A nanobody against Cse2/CasB from Sphingomonas

The surface this nanobody covers is formed by two helical stretches of the type I-E CRISPR-associated protein Cse2/CasB from Sphingomonas, one of which runs into the C-terminal tail. It mixes leucine, isoleucine and tyrosine side chains with arginines and glutamates. All structures and outcomes described here come from computation, and none has been checked by experiment.

Target: MVEISKQFGSRDRDLRGAPPTMSSGDRAALRRMDLKREHVVDVAVIKLLTEVKIPRHVQMLDWQRWRMIAHIAAILSGTGKLTAHAPFRRFGAVLNEAGYSENRLLRLLSTHGDALYDQVYRATRIIAQKGKQPVDLWTMYHLLDPDQKQAERARIRIAQDYYTAEVADKGDVE

Starting nanobody: QVQLVESGGGLVQAEGSLRLSCLVSGDTSNAVFIGWYRQAPGKQREFVARIIFDGVIQYADSVRGRFTISKDNSKKTLYLQMGSLQPEDTAVYYCRLGLRESYWGQGTQVTVSS

Modelled complex:
């Protein structure tokens, strides 16, 4: 995830040998992706995942999740001036900081299957609109796991982190 | 058509104990949390305790060590065992369930006399 986030970053302090950032065209393609078009080969996604050295068999095994992660990272990176991913920026806590309502949280955590992708997209948009990135992209990757056991662990973590912050008492008590 | 019905409230002397119950009707197998909130006169409703899914328990700092939340899934009942009660614990206590949306019970009055 850190390597994926770096492809969108505007790191002006160049280290020699640092990987290049995504092109403006590639970033725009990732932001405009239609995830519901399952038969489309997303060239910008393949370029991203190959640049960060994710093996092709791993890419294909979890293709829809990787498409979603690339999309999220592009949305959160904006024009490349913002960092998308940080492992200590827990998703549930970031949602709370962004003013993500308790009713939205409950809907997110009780949604499964293809509808969950729409809920994660909406959550991402709210984080971006409130400028609360970076966020832990691993939590969202695990939330989207087709293995229900892994997805349940992510749901528990998200709920725990959100409610530990307890910011929304005024907004959703009624 | 989830419904929550609290019981077990009443008047108790300071340092006393009460056990609150919340009977849950409807399918709650996918609930995100179930818990207790309270509202003292003239104050906002505040968090007391919750069970997140079937695993993680959280308490407000003001009740940690004195209150114990538990549930019995076979009886569809949530419990709050309240010990070492103080006048500051006087409130209406609400059961709350988070499923796809939040559900509230009607509340049960707890009054702690000095």
């Amino acid at each position: 995830m850190v390597e994926i986030s770096k492809q969108f970053g505007s790191r002006d302090r160049d280290l020699r040998g640092a990987p290049p950032t995504m092109s403006s065209g590639d970033r725009a393609a990732l932001r405009r992706m239609d995830l519901k078009r399952e038969h489309v080969v997303d060239v910008a996604v393949i370029k991203l995942l190959t640049e960060v050295k994710i093996p092709r068999h791993v890419q294909m095994l979890d293709w829809q999740r990787w498409r979603m992660i690339a999309h999220i990272a592009a949305i959160l990176s904006g024009t490349g001036k913002l960092t998308a991913h940080a492992p200590f920026r827990r998703f549930g806590a970031v949602l709370n900081e962004a003013g993500y309502s308790e009713n939205r949280l409950l809907r997110l955590l009780s949604t499964h299957g293809d509808a969950l992708y729409d809920q994660v997209y909406r959550a991402t948009r709210i984080i971006a609109q409130k400028g609360k990135q970076p966020v832990d992209l691993w939590t969202m990757y695990h939330l989207l796991d087709p293995d229900q056991k892994q997805a349940e662990r992510a749901r528990i973590r998200i709920a725990q982190d959100y409610y530990t912050a307890e910011v929304a008492d005024k907004g959703d008590v009624e | 058509q989830v419904q929550l019905v609290e019981s077990g409230g009443g008047l108790v002397q300071a340092e006393g104990s009460l056990r609150l119950s919340c009977l849950v009707s409807g399918d709650t197998s996918n609930a995100v949390f179930i818990g207790w909130y309270r509202q003292a006169p003239g104050k906002q409703r505040e968090f007391v305790a919750r069970i997140i899914f079937d695993g993680v328990i959280q308490y407000a700092d003001s009740v940690r060590g004195r209150f114990t939340i538990s549930k019995d899934n076979s009886k569809k009942t949530l419990y709050l065992q309240m010990g070492s009660l103080q006048p500051e614990d006087t409130a209406v206590y609400y059961c709350r369930l988070g499923l796809r949306e939040s559900y509230w019970g009607q509340g049960t009055q707890v009054t702690v006399s000095s």

Residues are numbered sequentially along each chain, without an antibody numbering scheme. At the outset, the binder's CDR1 and CDR3 face the target helix bearing E102 and L106, while CDR2 lies along the helix from R155 to E166. Each step alters the best binder so far, the incumbent, and is compared with it.

1. The change is V to Y at position 32, in CDR1. Predicted affinity falls sharply, and the starting design stays. The valine rests against target L106 and L109, whereas the tyrosine variant cannot be placed on the target with confidence. A compact aliphatic group suits these leucines, and there may be no room for a phenol ring.

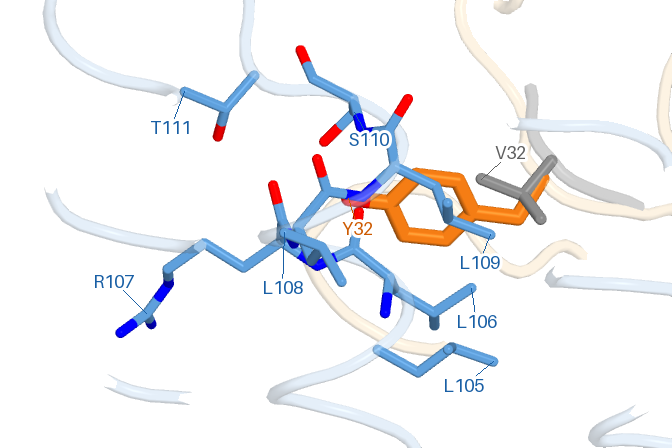
V to Y at position 32, overlaid on the earlier pose near target L106 and L109, with the old side chain gray, the new one orange and target residues blue. Throughout, dashed lines are the polar contacts of just the one model drawn; some don't hold up in repeat predictions, and the text doesn't count them.

2. G to W at position 98, in CDR3, is expected to reduce affinity greatly and is discarded. The glycine only grazes target L106, and with tryptophan no reliable binding arrangement emerges. The indole may be too large for the gap, or the loop may need glycine's backbone freedom.

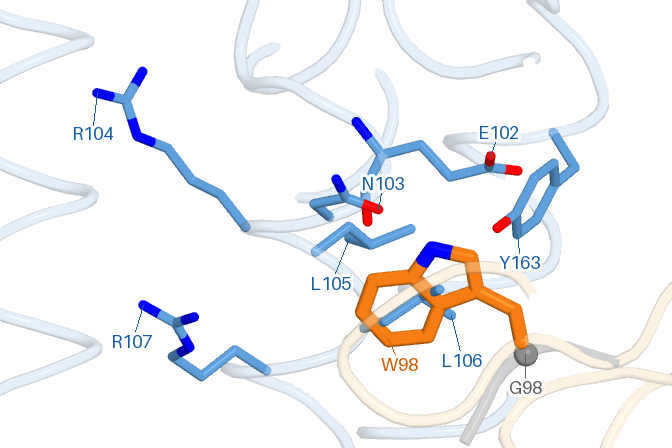
G to W at position 98, overlaid on the earlier pose near target E102, L106 and Y163.

3. F to W at position 33, in CDR1, comes with R to L at position 96, in CDR3. Predicted affinity falls steeply, and neither is kept. In the incumbent, F33 lies against target L106 and Y163, and R96 forms a salt bridge with target E102. The variant's placement is uncertain. Crowding by the larger ring and loss of the charge pair are both plausible causes, which this step cannot separate.

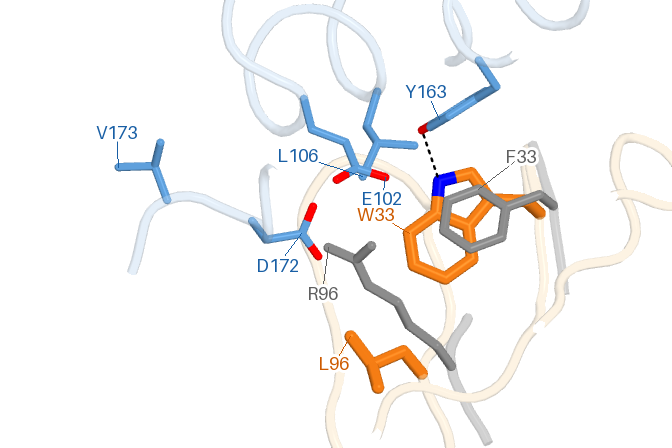
F to W at position 33 and R to L at position 96, with target E102, L106 and Y163.

4. With Y to L at position 59, in CDR2, predicted affinity rises, and the variant becomes the incumbent. The tyrosine has no consistent contact with the target, and the leucine merely brushes target V167. Next door, binder Q58 gains contact with V167 but gives up its hydrogen bond to target T164, while binder I52 leaves target Y163. These exchanges do not clearly explain the gain.

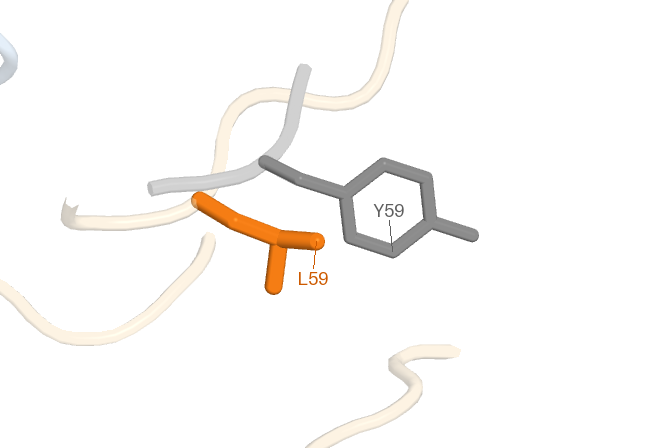
Y to L at position 59, with no target residue near enough to be drawn.

5. V to Q at position 32 is combined with G to T at position 98. The pair is expected to reduce affinity severely and is dropped. The binder's V32 meets target L106 and L109 and its G98 skims L106, but the variant has no dependable modelled position. Glutamine would bring a polar amide to the leucines, and threonine would add a branched side chain where there was none. Either could be responsible.

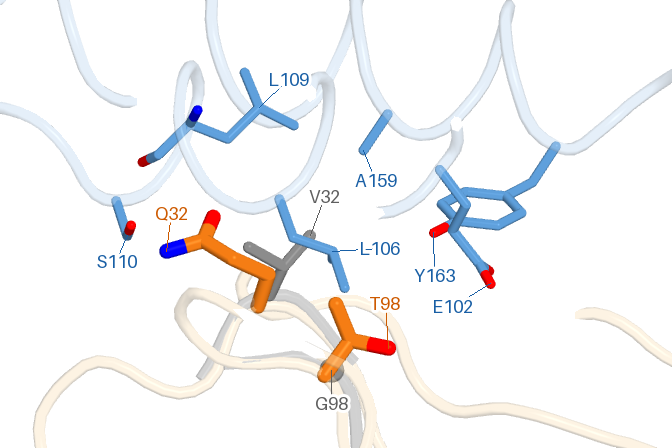
V to Q at position 32 and G to T at position 98, overlaid on the earlier pose near target L106, L109 and Y163.

6. G to Q at position 55, in CDR2, and L to S at position 99, in CDR3, are together expected to enhance affinity, and both are carried forward. Q55 reaches target I156, where the glycine made no lasting contact. L99 lightly touches target L106 and S110, and the serine only L106. Binder F53 gains target L109, and binder R100 gains a hydrogen bond to target T111. Against this, binder R50 loses its salt bridge with target E166, and binder I52 and Q58 part from target Q160 and V167, respectively. Added nonpolar contact may outweigh the losses, but neither change can be credited alone.

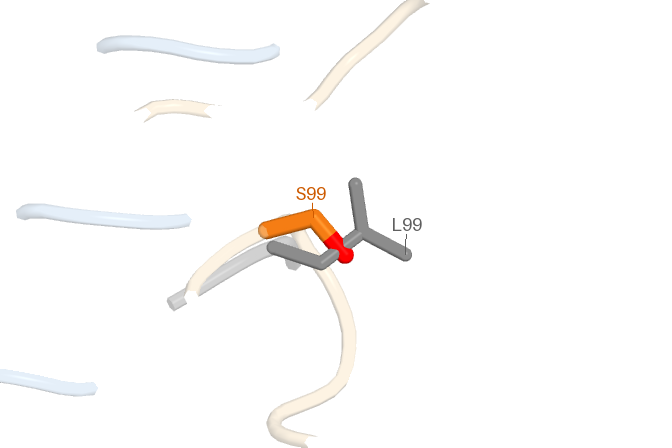
L to S at position 99, with no target residue close enough to appear.

7. The change F to D at position 53, in CDR2, brings a large fall in predicted affinity and is not retained. The phenyl ring lies against target L109, R155 and I156, and with aspartate the model finds no convincing complex. Although a carboxylate might pair with R155, it is probably too short and polar to replace a ring on this largely nonpolar patch.

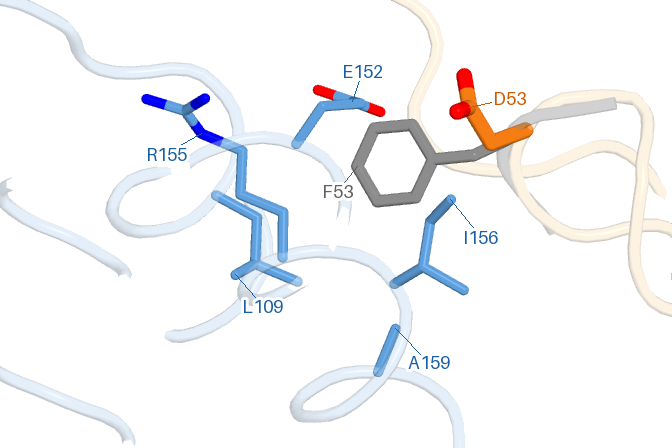
F to D at position 53, with target L109, E152, R155 and I156.

8. F to L at position 33 and R to M at position 50, in CDR2, leave predicted affinity about the same, so the incumbent stands. L33 still meets target L106 and Y163, and M50 lies against Y163 as the arginine does. The binder shifts: its Y37 gains a hydrogen bond to target E102, its F47 reaches Y163, and its F53 leaves target L109. Aliphatic groups seem adequate for this pair of positions. The incumbent lacks the salt bridge from R50 at this stage, so methionine has none to forfeit.

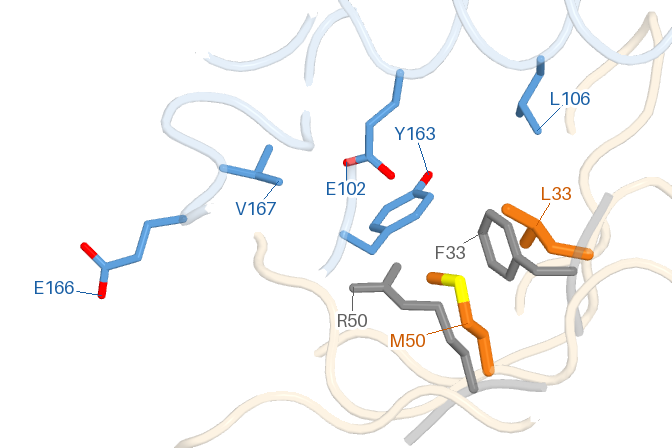
F to L at position 33 and R to M at position 50, with target L106, Y163 and E166.

9. On changing R to P at position 100, in CDR3, predicted affinity rises sharply, giving a new incumbent. The arginine donates a hydrogen bond to target T111 but sits near the like charge of target R107. Proline instead lies against target L106 and S110. The binder settles into a shifted position in which its R50 again pairs with target E166, its F47 also meets E166, and its I52 returns to target Q160. Relief of repulsion, the new contacts and a stiffer loop may all contribute.

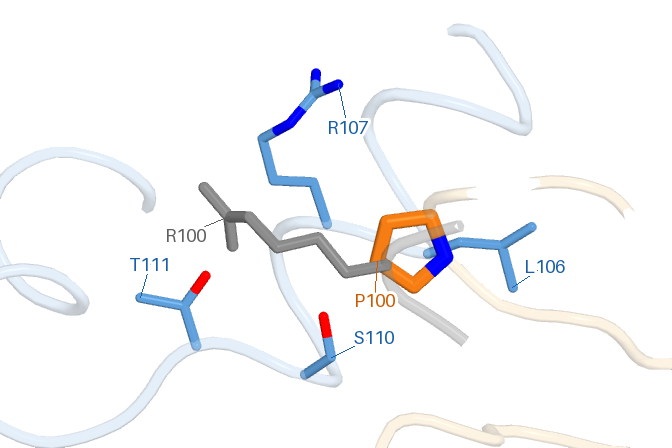
R to P at position 100, with target L106, R107, S110 and T111.

10. F to Y at position 53 makes little difference to predicted affinity, and phenylalanine is retained. Tyrosine keeps target R155 and I156 but loses L109. Binder N30 gains a backbone hydrogen bond to target S110, and binder Q58 and D61 reach target Y163 and V167, respectively. Meanwhile binder F33 leaves target L106, and binder V56 leaves I156. The site appears to accept a hydroxyl when the aromatic ring is preserved.

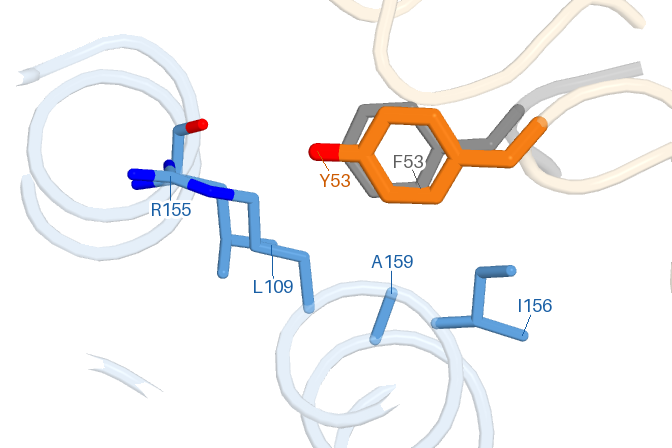
F to Y at position 53, with target L109, R155, I156 and A159.

11. L to Y at position 59, a reversal of step 4, is paired with R to H at position 96. Predicted affinity falls heavily, and the incumbent is unchanged. L59 just reaches target V167 and R96 pairs with target E102, whereas the variant cannot be positioned reliably. Histidine is shorter than arginine and mostly neutral, so it is an unlikely partner for E102, although the reversal may add to the loss.

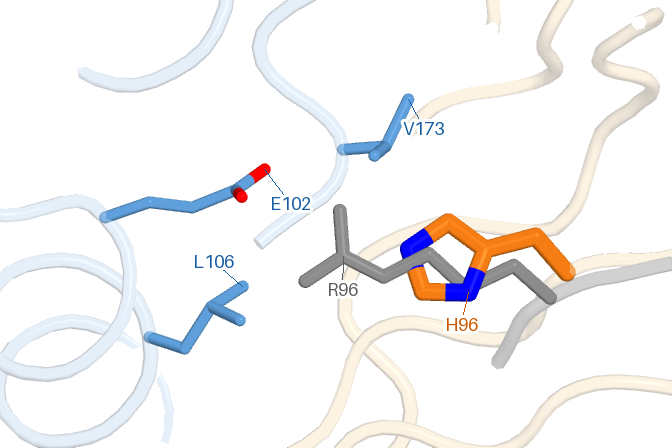
R to H at position 96, with target E102, L106 and V173.

12. Q to W at position 55 is expected to reduce affinity substantially and is set aside. Both side chains contact target I156. With tryptophan, however, binder V56 loses I156, binder F47 loses target E166, and binder I52 gives up target Q160 while gaining Y163. The bulky indole seems to unsettle other contacts without finding a new partner of its own.

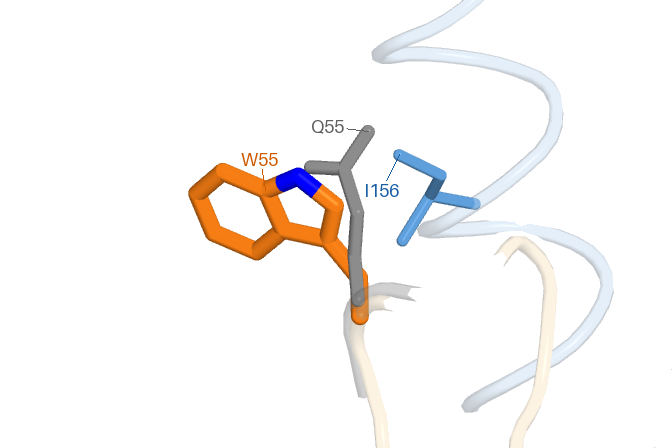
Q to W at position 55, beside target I156.

13. R to T at position 96 causes a steep fall in predicted affinity, so arginine stays. Threonine makes no persistent contact with the target, and the salt bridge to target E102 disappears. Binder F47 and R50 also lose target E166, and binder I52 loses target Q160. This single change suggests that the long, charged side chain helps seat the whole binder, which is consistent with steps 3 and 11.

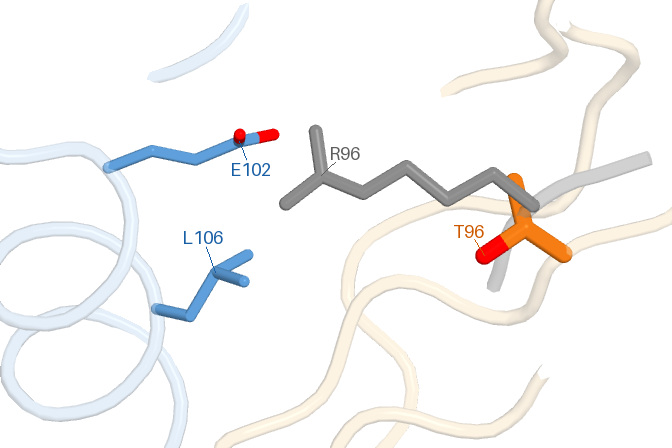
R to T at position 96, with target E102 and L106.

14. With R to W at position 50, predicted affinity falls a long way, and the change is rejected. The arginine both lies against target Y163 and pairs with target E166. The tryptophan variant yields no trustworthy arrangement. Because uncharged methionine is tolerated in step 8, albeit in an earlier design and alongside L33, the rigid bulk of the indole may matter as well as the missing charge.

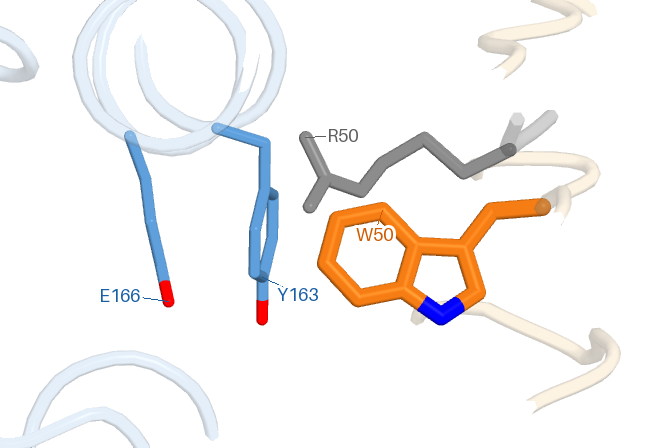
R to W at position 50, with target Y163 and E166.

15. F to L at position 53 is expected to reduce affinity greatly and is not adopted. Leucine keeps target R155 and I156 but trades L109 for E152. Binder F47 loses target E166 and V167, and binder I52 loses target Q160. Tyrosine gives up L109 without penalty, so that contact alone is an unlikely explanation. The results with D, Y and L together point to a preference for a flat aromatic ring.

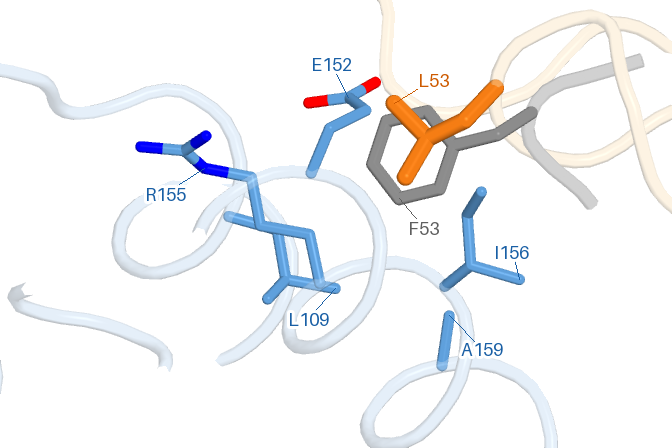
F to L at position 53, with target L109, E152, R155 and I156.

The best design overall is that of step 9, with a confidently modelled interface and a predicted affinity far above that of the start. It carries Y to L at position 59, G to Q at position 55, L to S at position 99 and R to P at position 100.

Final nanobody: QVQLVESGGGLVQAEGSLRLSCLVSGDTSNAVFIGWYRQAPGKQREFVARIIFDQVIQLADSVRGRFTISKDNSKKTLYLQMGSLQPEDTAVYYCRLGSPESYWGQGTQVTVSS

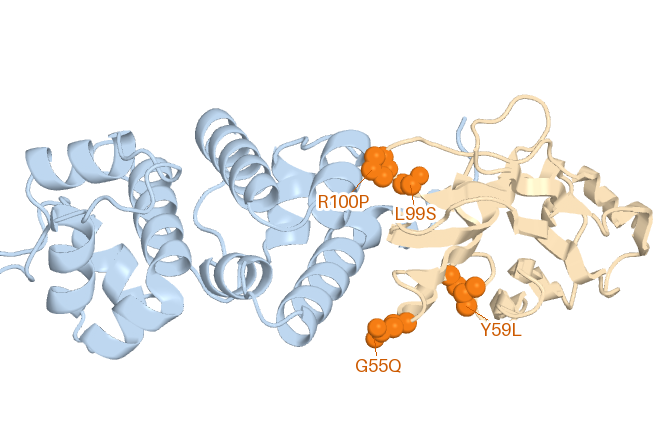
The final complex, with the target pale blue, the binder pale orange and the side chains that differ from the start as orange spheres.

Along the target helix bearing L106, the predictions favor compact nonpolar groups and one well-placed positive charge. The binder's V32 covers L106 and L109, its P100 meets L106 and S110, and its R96 pairs with E102. Binder position 33 spans the two helices, from L106 to Y163, with phenylalanine, or with leucine when M50 accompanies it.

Along the other helix, they favor an aromatic ring, F or Y, at binder position 53 against R155 and I156, and a long, flexible side chain at position 50 against Y163, where arginine can also reach E166. Binder I52, Q55, V56 and Q58 cover the target from I156 to V167, and framework F47 and D61 extend the contact toward the tail. Leucine is preferred to tyrosine at position 59.

The predictions argue against tyrosine at binder position 32, tryptophan at 50, 55 or 98, aspartate or leucine at 53, giving up the arginine at 96, and placing an arginine at 100 beside target R107.